Target: DUF1870 domain-containing protein, from *Gilliamella*.

Target sequence: MTNIELKALRRLFFLDVADAATYIGKCSKRAWQYWESGSRKISDDVINIMNKLKEERTELLLLLQTDNLFSNLVYSRLIDSVKAELYSKGFIDKIIY

Starting binder: DDDDDDSEGGAYVRRVVRRLKTAMENGLITVDEAVDYARRLRRRNARIVRAHFKRKGSEDAELAAAVFLLMLKRQAAKIIRLVRALA

Predicted structure:
Amino acid sequence: MTNIELKALRRLFFLDVADAATYIGKCSKRAWQYWESGSRKISDDVINIMNKLKEERTELLLLLQTDNLFSNLVYSRLIDSVKAELYSKGFIDKIIY
Amino acid sequence: DDDDDDSEGGAYVRRVVRRLKTAMENGLITVDEAVDYARRLRRRNARIVRAHFKRKGSEDAELAAAVFLLMLKRQAAKIIRLVRALA
């Protein structure tokens, strides 16, 4: 694992350096920065954890991609808007919610 | 370096914000409804993360759950900040 790849994975997890150092590296922020700069060889333990987290994220993405919350929100509002317009123009006799 | 300019994690945030922006611009939802959606999305995804790693039950699973719950928190916070900046 390269220093560039380590930085890319940390950003992929939406972690700042302090959190990556705390939760993953169990080290200081400065020690993690040395790994990302290429000034220090990345710990084998960190490489293994990061690769495992990468695999776990891939599994989670499959579970998280099924999202109908946005469609349900937008569709309901669109239907209500159409009903209100039809009512105001005399095409229907009442608005049904 | 904590900005999410070109990262794949930032792409998710930008995609969600774009959908909410389009819906707000078309008058389908308010800013408050967009914020509520972001919070509900985080809660839904957090339940999935917790259930997935609870089944595994190892120390590695506990670490992974903590990391990904923090990720979801930060993604939702960024979505909310960007959505409010559009209003």

Every structure below is modelled, and every rise, fall or lack of change is a computational estimate; nothing here has been measured.

### Round 1: positions 20, 44, 45 and 52

The substitutions are L20->F, R44->Y, N45->W and H52->A. L20, on the binder's helix 1, packs against the target's F70. The other three sit on helix 2: R44 hydrogen-bonds to T66 and to the backbone of L64 and T66 while lying against D67 and L69, N45 rests on L64, and H52 covers L60 and L63.

Predicted affinity falls sharply, and the starting design stays the running best. The model no longer places the binder with any confidence, so new contacts can't be read. One likely factor is the loss of R44's charge and hydrogen bonds, but four changes came together and none can be singled out.

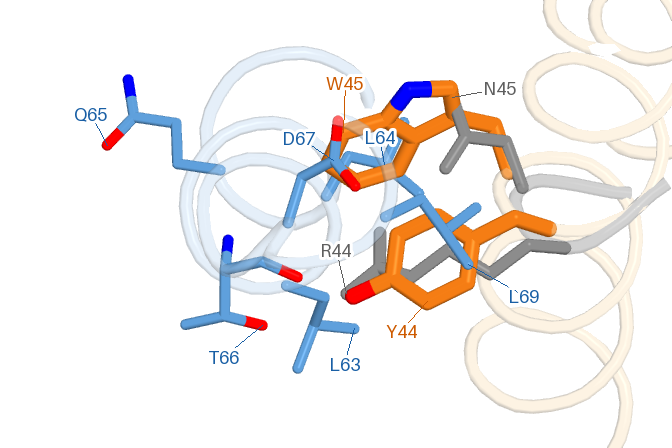
R44->Y and N45->W laid onto the earlier design's pose, near the target's L64, T66, D67 and L69, with old side chains gray, new ones orange and target residues blue. Dashes in these pictures mark polar contacts in a single prediction; the description keeps to bonds found in a majority of the models.

### Round 2: position 28

L28->N is made alone. L28 lies in the loop between helices 1 and 2 and packs against the target's L78.

The predicted effect is neutral, and N28 is not carried forward. N28 makes only slight contact with the target's R77, while the binder's E8 now lies against R57. The L78 contact was probably worth little, since a polar side chain replaces it at no clear predicted cost.

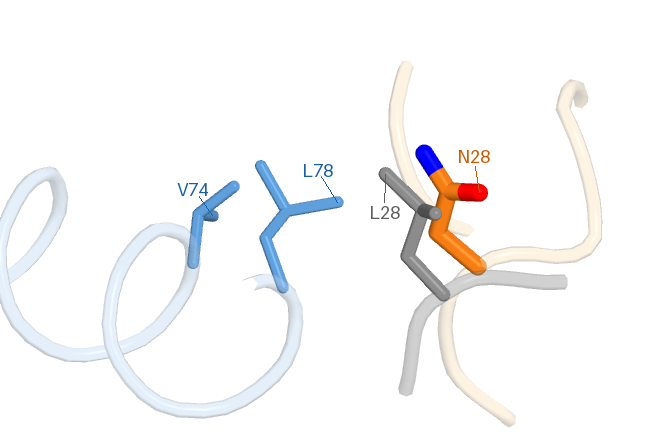
L28->N beside the target's V74 and L78.

### Round 3: position 63

L63->Q, again alone, falls on helix 3, where L63 packs against the target's I49.

The variant scores above the running best and replaces it, so Q63 is carried forward. The Q63 side chain hydrogen-bonds to the backbone of the target's Y23 and I24. H52 also gains a hydrogen bond to E56, while M71 loses F14 and R74 loses its salt bridge with D16. The likely reason is that a polar side chain can satisfy exposed backbone here, which leucine cannot.

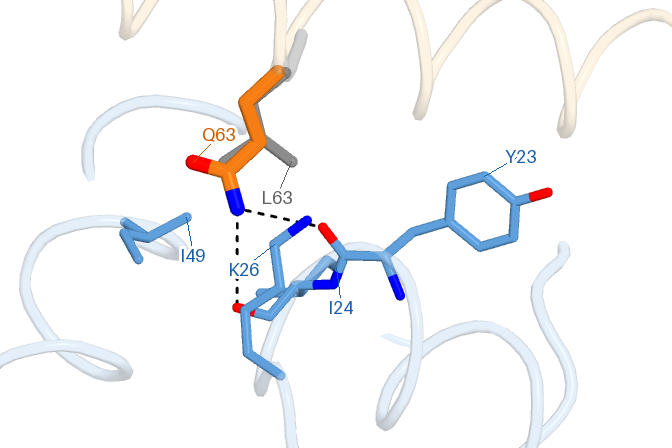
L63->Q near the target's Y23, I24, K26 and I49.

### Round 4: positions 23, 37, 63 and 68

Next come A23->M, Y37->W, Q63->M and F68->I. A23 touches the target's F70 from helix 1. Y37, on helix 2, packs on L69, F70 and L73 and hydrogen-bonds to D67. Q63 holds the Y23 and I24 backbone, and F68, also on helix 3, is surrounded by F13, L53, E56, R57 and L60.

This set is computed to be strongly unfavorable, and the running best stands. The binding pose is too uncertain to interpret. Q63->M removes the hydrogen-bonding group gained in the previous round, which may contribute, though the four effects can't be separated.

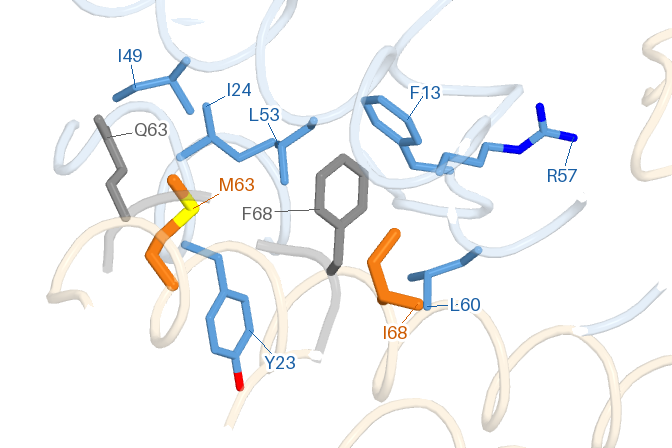
F68->I and Q63->M, with the target's F13, L53 and L60 around one and Y23 and I24 near the other.

### Round 5: positions 40, 48, 63 and 74

The substitutions are R40->W, I48->V, Q63->E and R74->Q. On helix 2, R40 makes slight contact with the target's L69 and I48 packs on L63 and L64. On helix 3, Q63 bonds to the Y23 and I24 backbone, and R74 packs on F14 with a salt bridge to D19.

Predicted affinity drops by a large margin, and nothing is carried forward. The binder shifts on the target. V48 keeps both leucines, W40 finds no lasting contact, E63 only grazes K26, and Q74 trades the salt bridge for a hydrogen bond to D19. R19 also loses its salt bridge with D67. Weaker charge pairing is a plausible contributor, but the shift clouds any assignment.

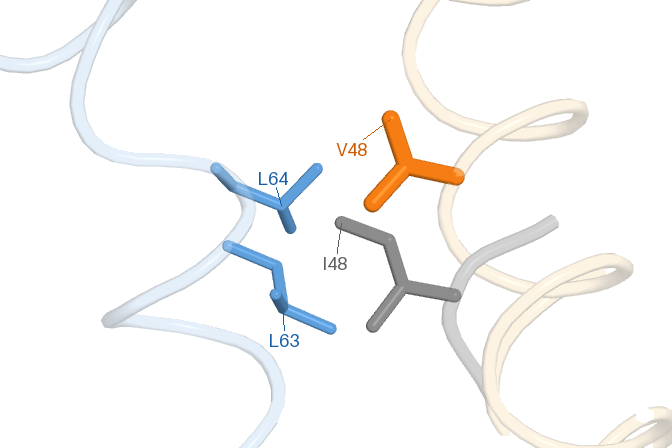
I48->V against the target's L63 and L64.

### Round 6: positions 9, 37, 52 and 72

G9->A, Y37->I, H52->Y and L72->F are tried together. G9, on helix 1, makes only slight contact with the target. Y37 packs on L69, F70 and L73 and bonds to D67; H52 lies over E59, L60 and L63 and bonds to E56. L72, on helix 3, has no steady target contact.

The combination is predicted to strengthen binding, and all four substitutions enter the running best. A9 now packs on L12, I37 keeps F70 and L73, Y52 covers E56, E59 and L60 with a hydrogen bond to E59, and F72 reaches L64. Added nonpolar surface probably helps, although the gain belongs to the set.

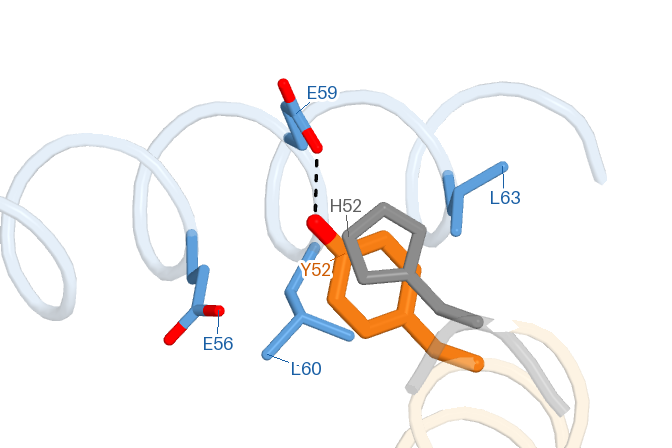
H52->Y over the target's E56, E59, L60 and L63.

### Round 7: positions 13, 44, 56 and 74

Here the changes are V13->R, R44->S, K56->I and R74->M. V13, on helix 1, packs on the target's F14. R44 lies over L64, D67 and L69 and pairs with D67; K56, at the end of helix 2, pairs with E56; R74 packs on F14 and forms salt bridges with D16 and D19.

The set scores far below the running best, which is unchanged. No reliable pose emerges. Three of the replacements remove a positive charge that faces a target acid, a reasonable though unproven explanation for the predicted loss.

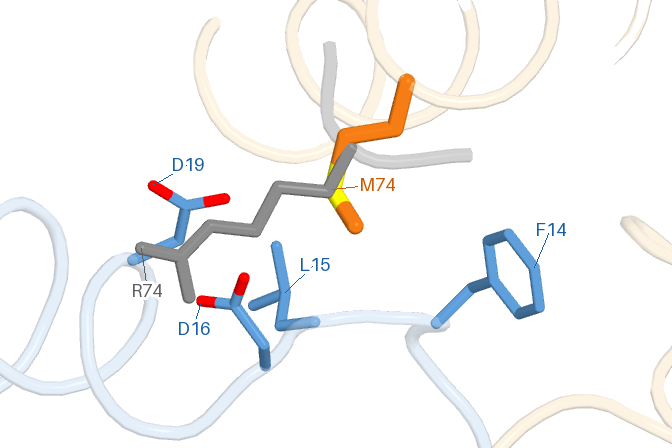
R74->M beside the target's F14, D16 and D19.

### Round 8: positions 37, 58, 70 and 72

The substitutions are I37->L, S58->T, L70->M and F72->Y. I37 packs on the target's F70 and L73. S58, in the loop before helix 3, barely reaches K52. L70 fills a site formed by L15, D19 and Y23, and F72 packs on L64.

The predicted effect is strongly negative, and the running best is kept. L37 loses F70, M70 loses D19, T58 has no steady contact, and Y72 still packs on L64. Contacts also disappear elsewhere, including L28 with V74 and L41 with L69. These modest losses don't fully explain so large a drop.

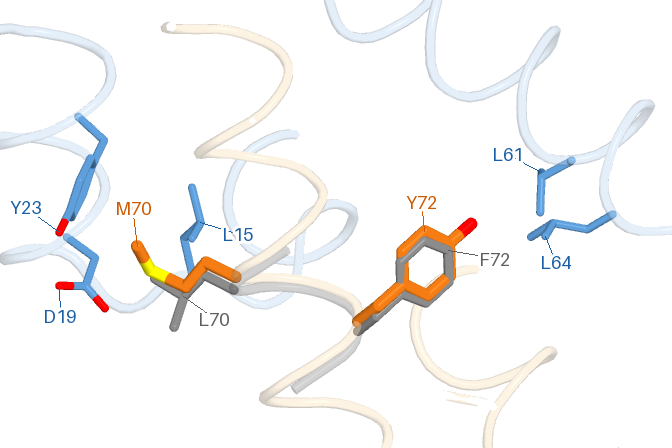
L70->M near the target's L15, D19 and Y23, and F72->Y near L64.

### Round 9: positions 19, 33, 68 and 78

R19->L, E33->R, F68->Y and K78->G are combined. R19 packs on the target's F70 and hydrogen-bonds to S71. E33, on helix 2, pairs with R77. F68 sits among F13, L53, E56, R57 and L60, and K78, near the end of helix 3, packs on F14.

Binding is predicted to weaken greatly, so none of these is kept. The pose moves: L19 now meets I79 and V82, R33 barely touches L78, and G78 touches nothing steadily. Y68 holds most of its packing and hydrogen-bonds to the backbone of L53 and R57. Swapping E33's charge beside R77 likely hurts, but its share is unknown.

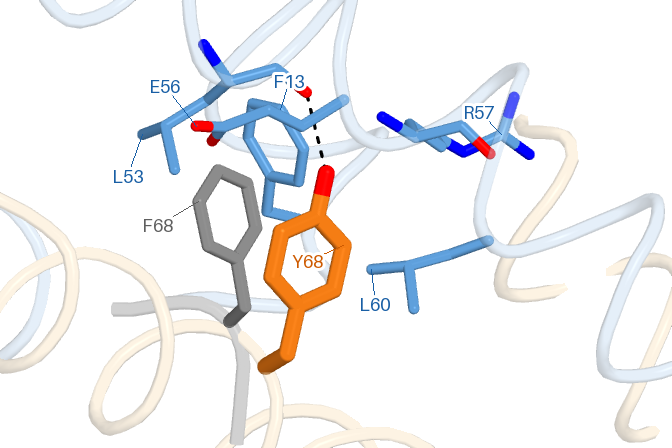
F68->Y among the target's F13, L53, R57 and L60.

### Round 10: positions 8, 15, 66 and 75

This round joins E8->L, R15->E, A66->S and Q75->M. E8, at the start of helix 1, packs on the target's L12 and pairs with R57. R15 has no steady contact. On helix 3, A66 packs on Y23 and Q75 on F14.

Predicted affinity falls, and the running best remains in place. L8 turns to L61 and L62, giving up the salt bridge; E15 still touches nothing steadily, while S66 and M75 keep their partners. The missing charge pair with R57 is the plainest local loss, without being proven as the cause.

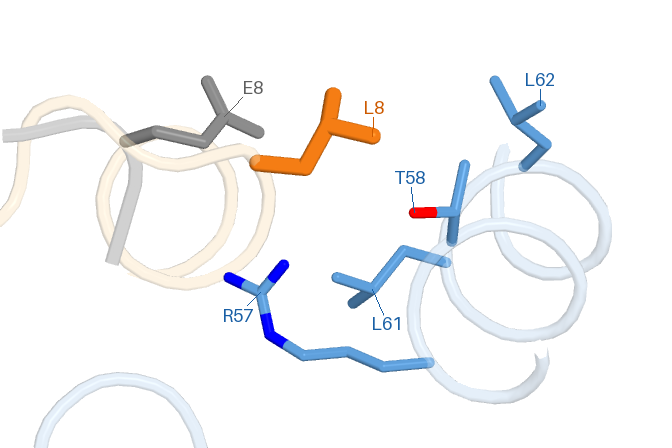
E8->L near the target's R57, L61 and L62, with the old binder laid onto the new pose.

### Round 11: positions 1, 19, 40 and 44

The changes are D1->S, R19->K, R40->E and R44->W. D1, at the flexible start of the chain, has no steady contact. R19 packs on the target's F70 and bonds to S71, R40 packs on L73, and R44 lies over L64, D67 and L69 with a salt bridge to D67.

Together they are computed to be favorable, and all four join the running best. K19 now packs on D67 and F70 and pairs with D67, while unchanged R15 forms a salt bridge with the same acid. W44 concentrates on L69, and E40 stays on L73. Plausibly, D67 keeps positive partners while tryptophan supplies nonpolar surface at L69; individual shares are unresolved.

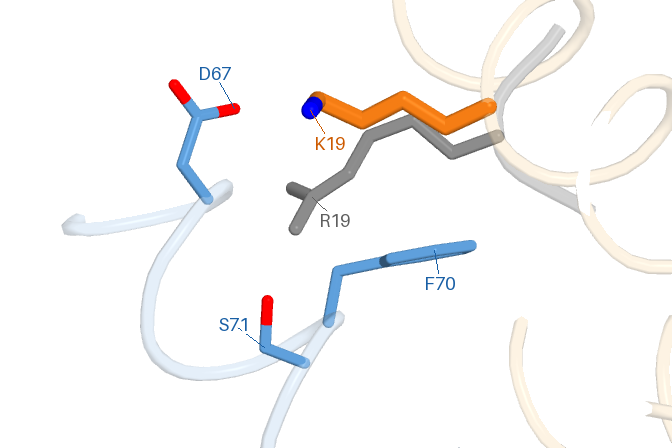
R19->K near the target's D67, F70 and S71.

### Round 12: position 58

S58->V is a single substitution in the loop between helices 2 and 3, where S58 makes slight contact with the target's K52.

The variant scores below the running best, and S58 is retained. V58 touches K52 just as lightly. Farther away, Y12 loses L64 and K19 loses its packing on D67. The local contacts don't explain the predicted loss.

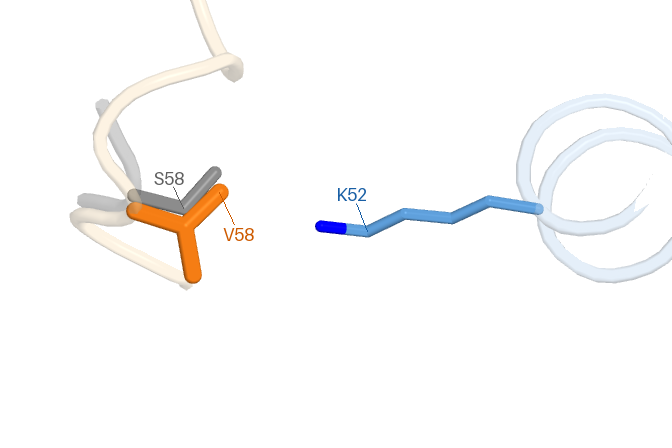
S58->V beside the target's K52.

### Round 13: position 63

Q63->E is now made alone. In the running best, the Q63 side chain hydrogen-bonds to the backbone of the target's Y23.

No clear change in affinity is predicted, and Q63 stays. E63 gives up the backbone bond and forms a salt bridge with K26. One polar interaction apparently compensates for the other. In this background, at least, glutamate alone doesn't reproduce the large loss of round 5.

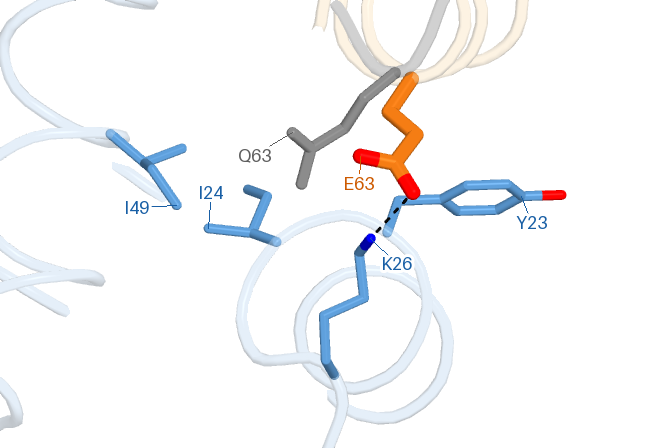
Q63->E near the target's Y23 and K26.

### Round 14: positions 40, 48, 63 and 70

E40->Q, I48->W, Q63->L and L70->H are introduced together. E40 packs on the target's L73, I48 on L63 and L64, and L70 on L15, D19 and Y23. Q63 bonds to the Y23 backbone.

The result is computed to be highly unfavorable, leaving the running best unchanged. The pose can't be trusted. Bulky tryptophan at 48 and polar histidine at 70 may both suit their greasy surroundings poorly, but this test doesn't isolate either.

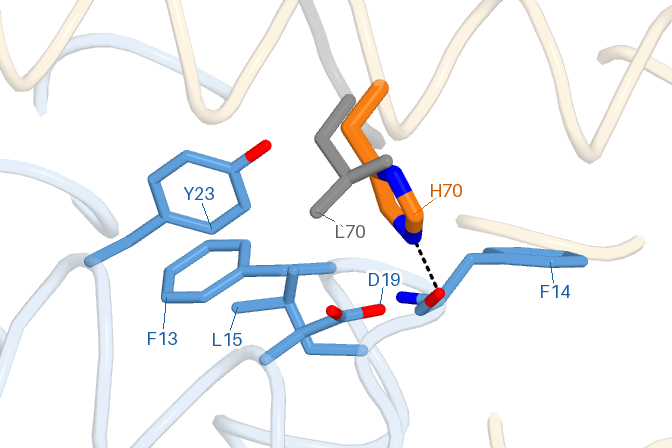
L70->H near the target's L15, D19 and Y23.

### Round 15: positions 8, 12, 20 and 74

The set is E8->D, Y12->V, L20->M and R74->K. E8 packs on the target's L12 and pairs with R57; Y12, also on helix 1, packs on L64; L20 packs on F70. R74 packs on F14, hydrogen-bonds to its backbone and pairs with D16 and D19.

Predicted affinity declines, and the older residues stay. D8 and M20 keep their contacts, and K74 keeps both salt bridges but not the backbone hydrogen bond. V12 loses the target altogether. Its smaller side chain may account for part of the loss.

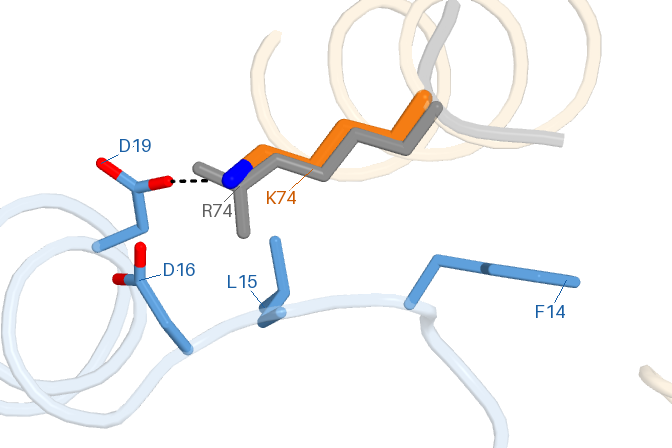
R74->K beside the target's F14, D16 and D19.

### Round 16: position 53

F53->I is tested alone. F53 is on helix 2 and packs against the target's E56 and L60.

Binding is predicted to weaken, so F53 remains. I53 has no steady target contact, and neighboring K56 loses its salt bridge with E56. Isoleucine is smaller and lacks the aromatic ring, so it likely covers this patch less well.

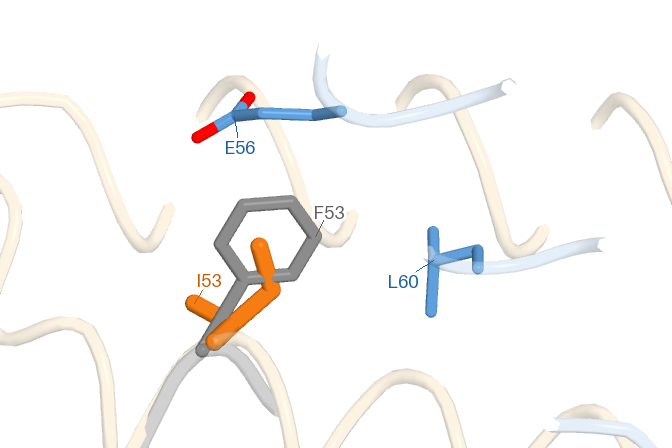
F53->I at the target's E56 and L60.

### Round 17: positions 8, 29, 33 and 74

The substitutions are E8->D, I29->A, E33->D and R74->T. E8 engages the target's L12 and R57, I29 packs on V74 from the first loop, and E33 packs on R77. R74 packs on F14, bonds to its backbone and pairs with D16 and D19.

This scores far below the running best, and all four are dropped. D8 and D33 retain only slight contacts, A29 has none, and T74 keeps F14 alone. Every replacement is shorter, and threonine also lacks the charge that faces the two acids; the combined loss is the likely cause.

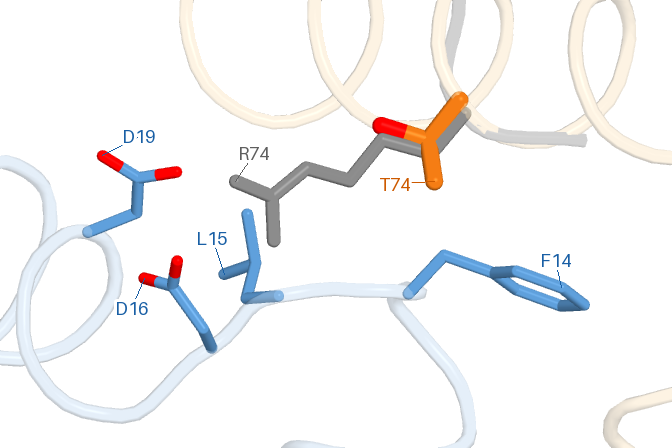
R74->T beside the target's F14, D16 and D19.

### Round 18: positions 19, 68, 70 and 75

K19->E, F68->M, L70->I and Q75->W are combined. K19 packs on the target's D67 and F70 and pairs with D67. F68 fills the site around F13, L53, E56, R57 and L60, L70 packs on L15, D19 and Y23, and Q75 on F14.

The predicted effect is negative and large, and the running best holds. The pose shifts. E19 keeps only F70, M68 loses F13 and E56, I70 loses D19, and W75 adds L61. Placing a negative charge near D67 is probably harmful, although the other changes may matter as much.

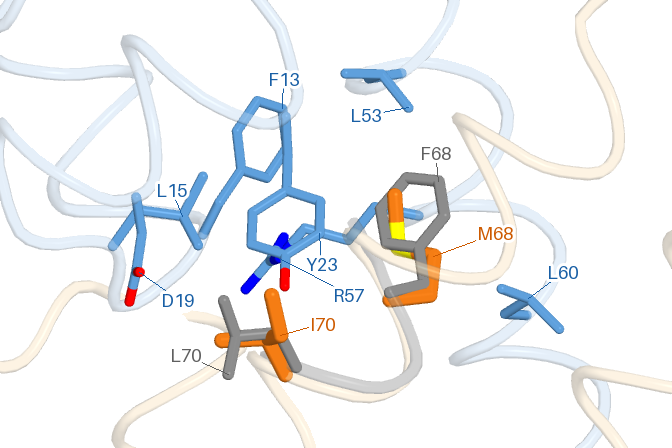
F68->M near the target's F13, L53 and L60, and L70->I near L15, D19 and Y23.

### Round 19: positions 20, 36, 45 and 68

The substitutions are L20->G, D36->E, N45->F and F68->W. L20 packs on the target's F70, D36 on helix 2 barely touches R77, N45 packs on L64, and F68 occupies its site among F13, L53, E56, R57 and L60.

Predicted affinity falls heavily, and none is adopted. The model again gives no dependable pose. Glycine removes the side chain that covered F70, a probable contributor, but the set doesn't show how much each change costs.

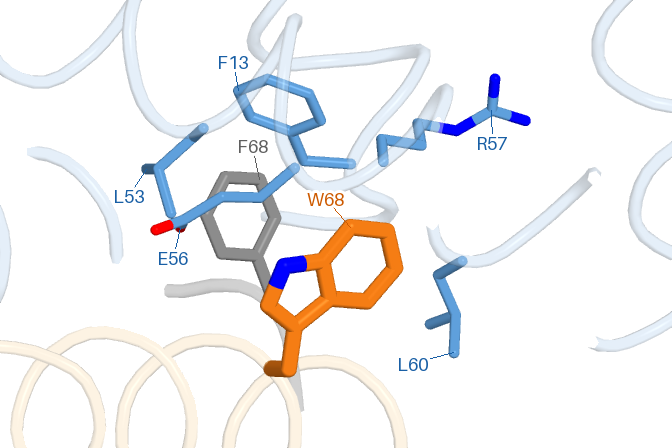
F68->W among the target's F13, L53, E56, R57 and L60.

The overall best is therefore the design from round 11, predicted to bind far better than the starting binder. It carries D1->S, G9->A, R19->K, Y37->I, R40->E, R44->W, H52->Y, L63->Q and L72->F.

Final binder: SDDDDDSEAGAYVRRVVRKLKTAMENGLITVDEAVDIARELRRWNARIVRAYFKRKGSEDAEQAAAVFLLMFKRQAAKIIRLVRALA

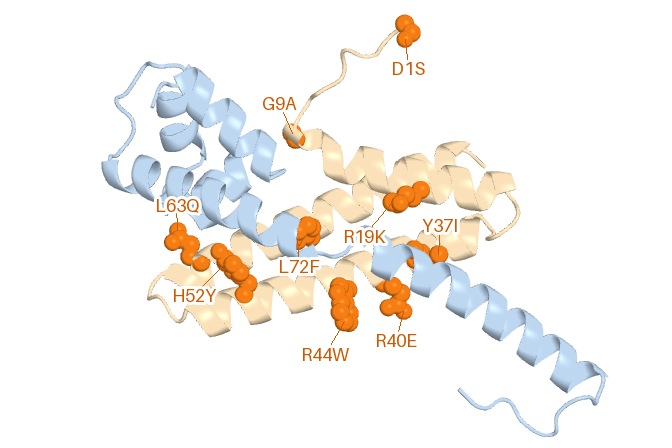
The whole final complex, with the target pale blue, the binder pale orange and the side chains that differ from the start shown as orange spheres.

### What this target wants from a binder

The predictions favor a broad nonpolar face framed by matched charges. The clearest lessons come from single substitutions. Position 63 favors a polar side chain: glutamine improves on leucine by bonding to the Y23 backbone, and glutamate does about as well by pairing with K26. Position 53 favors phenylalanine over isoleucine against E56 and L60. Serine is preferred to valine at 58 for reasons the contacts don't show, and position 28 tolerates asparagine.

Other lessons are less certain because changes came together. F68 and L70 fill the nonpolar sites around F13, L53 and L60 and around L15 and Y23; every set that replaces either is predicted to do much worse. I37, W44, Y52 and F72 belong to favorable sets and add nonpolar or aromatic contact along helices 2 and 3.

For charge, the models support a positive side chain at 74 facing D16 and D19, lysine at 19 facing D67, and glutamate at 8 facing R57. Avoid removing or reversing these charges, trimming side chains that cover F70 or L64, and changing several core contacts at once. Even a substitution that keeps its local contacts can belong to a set with a poor predicted outcome.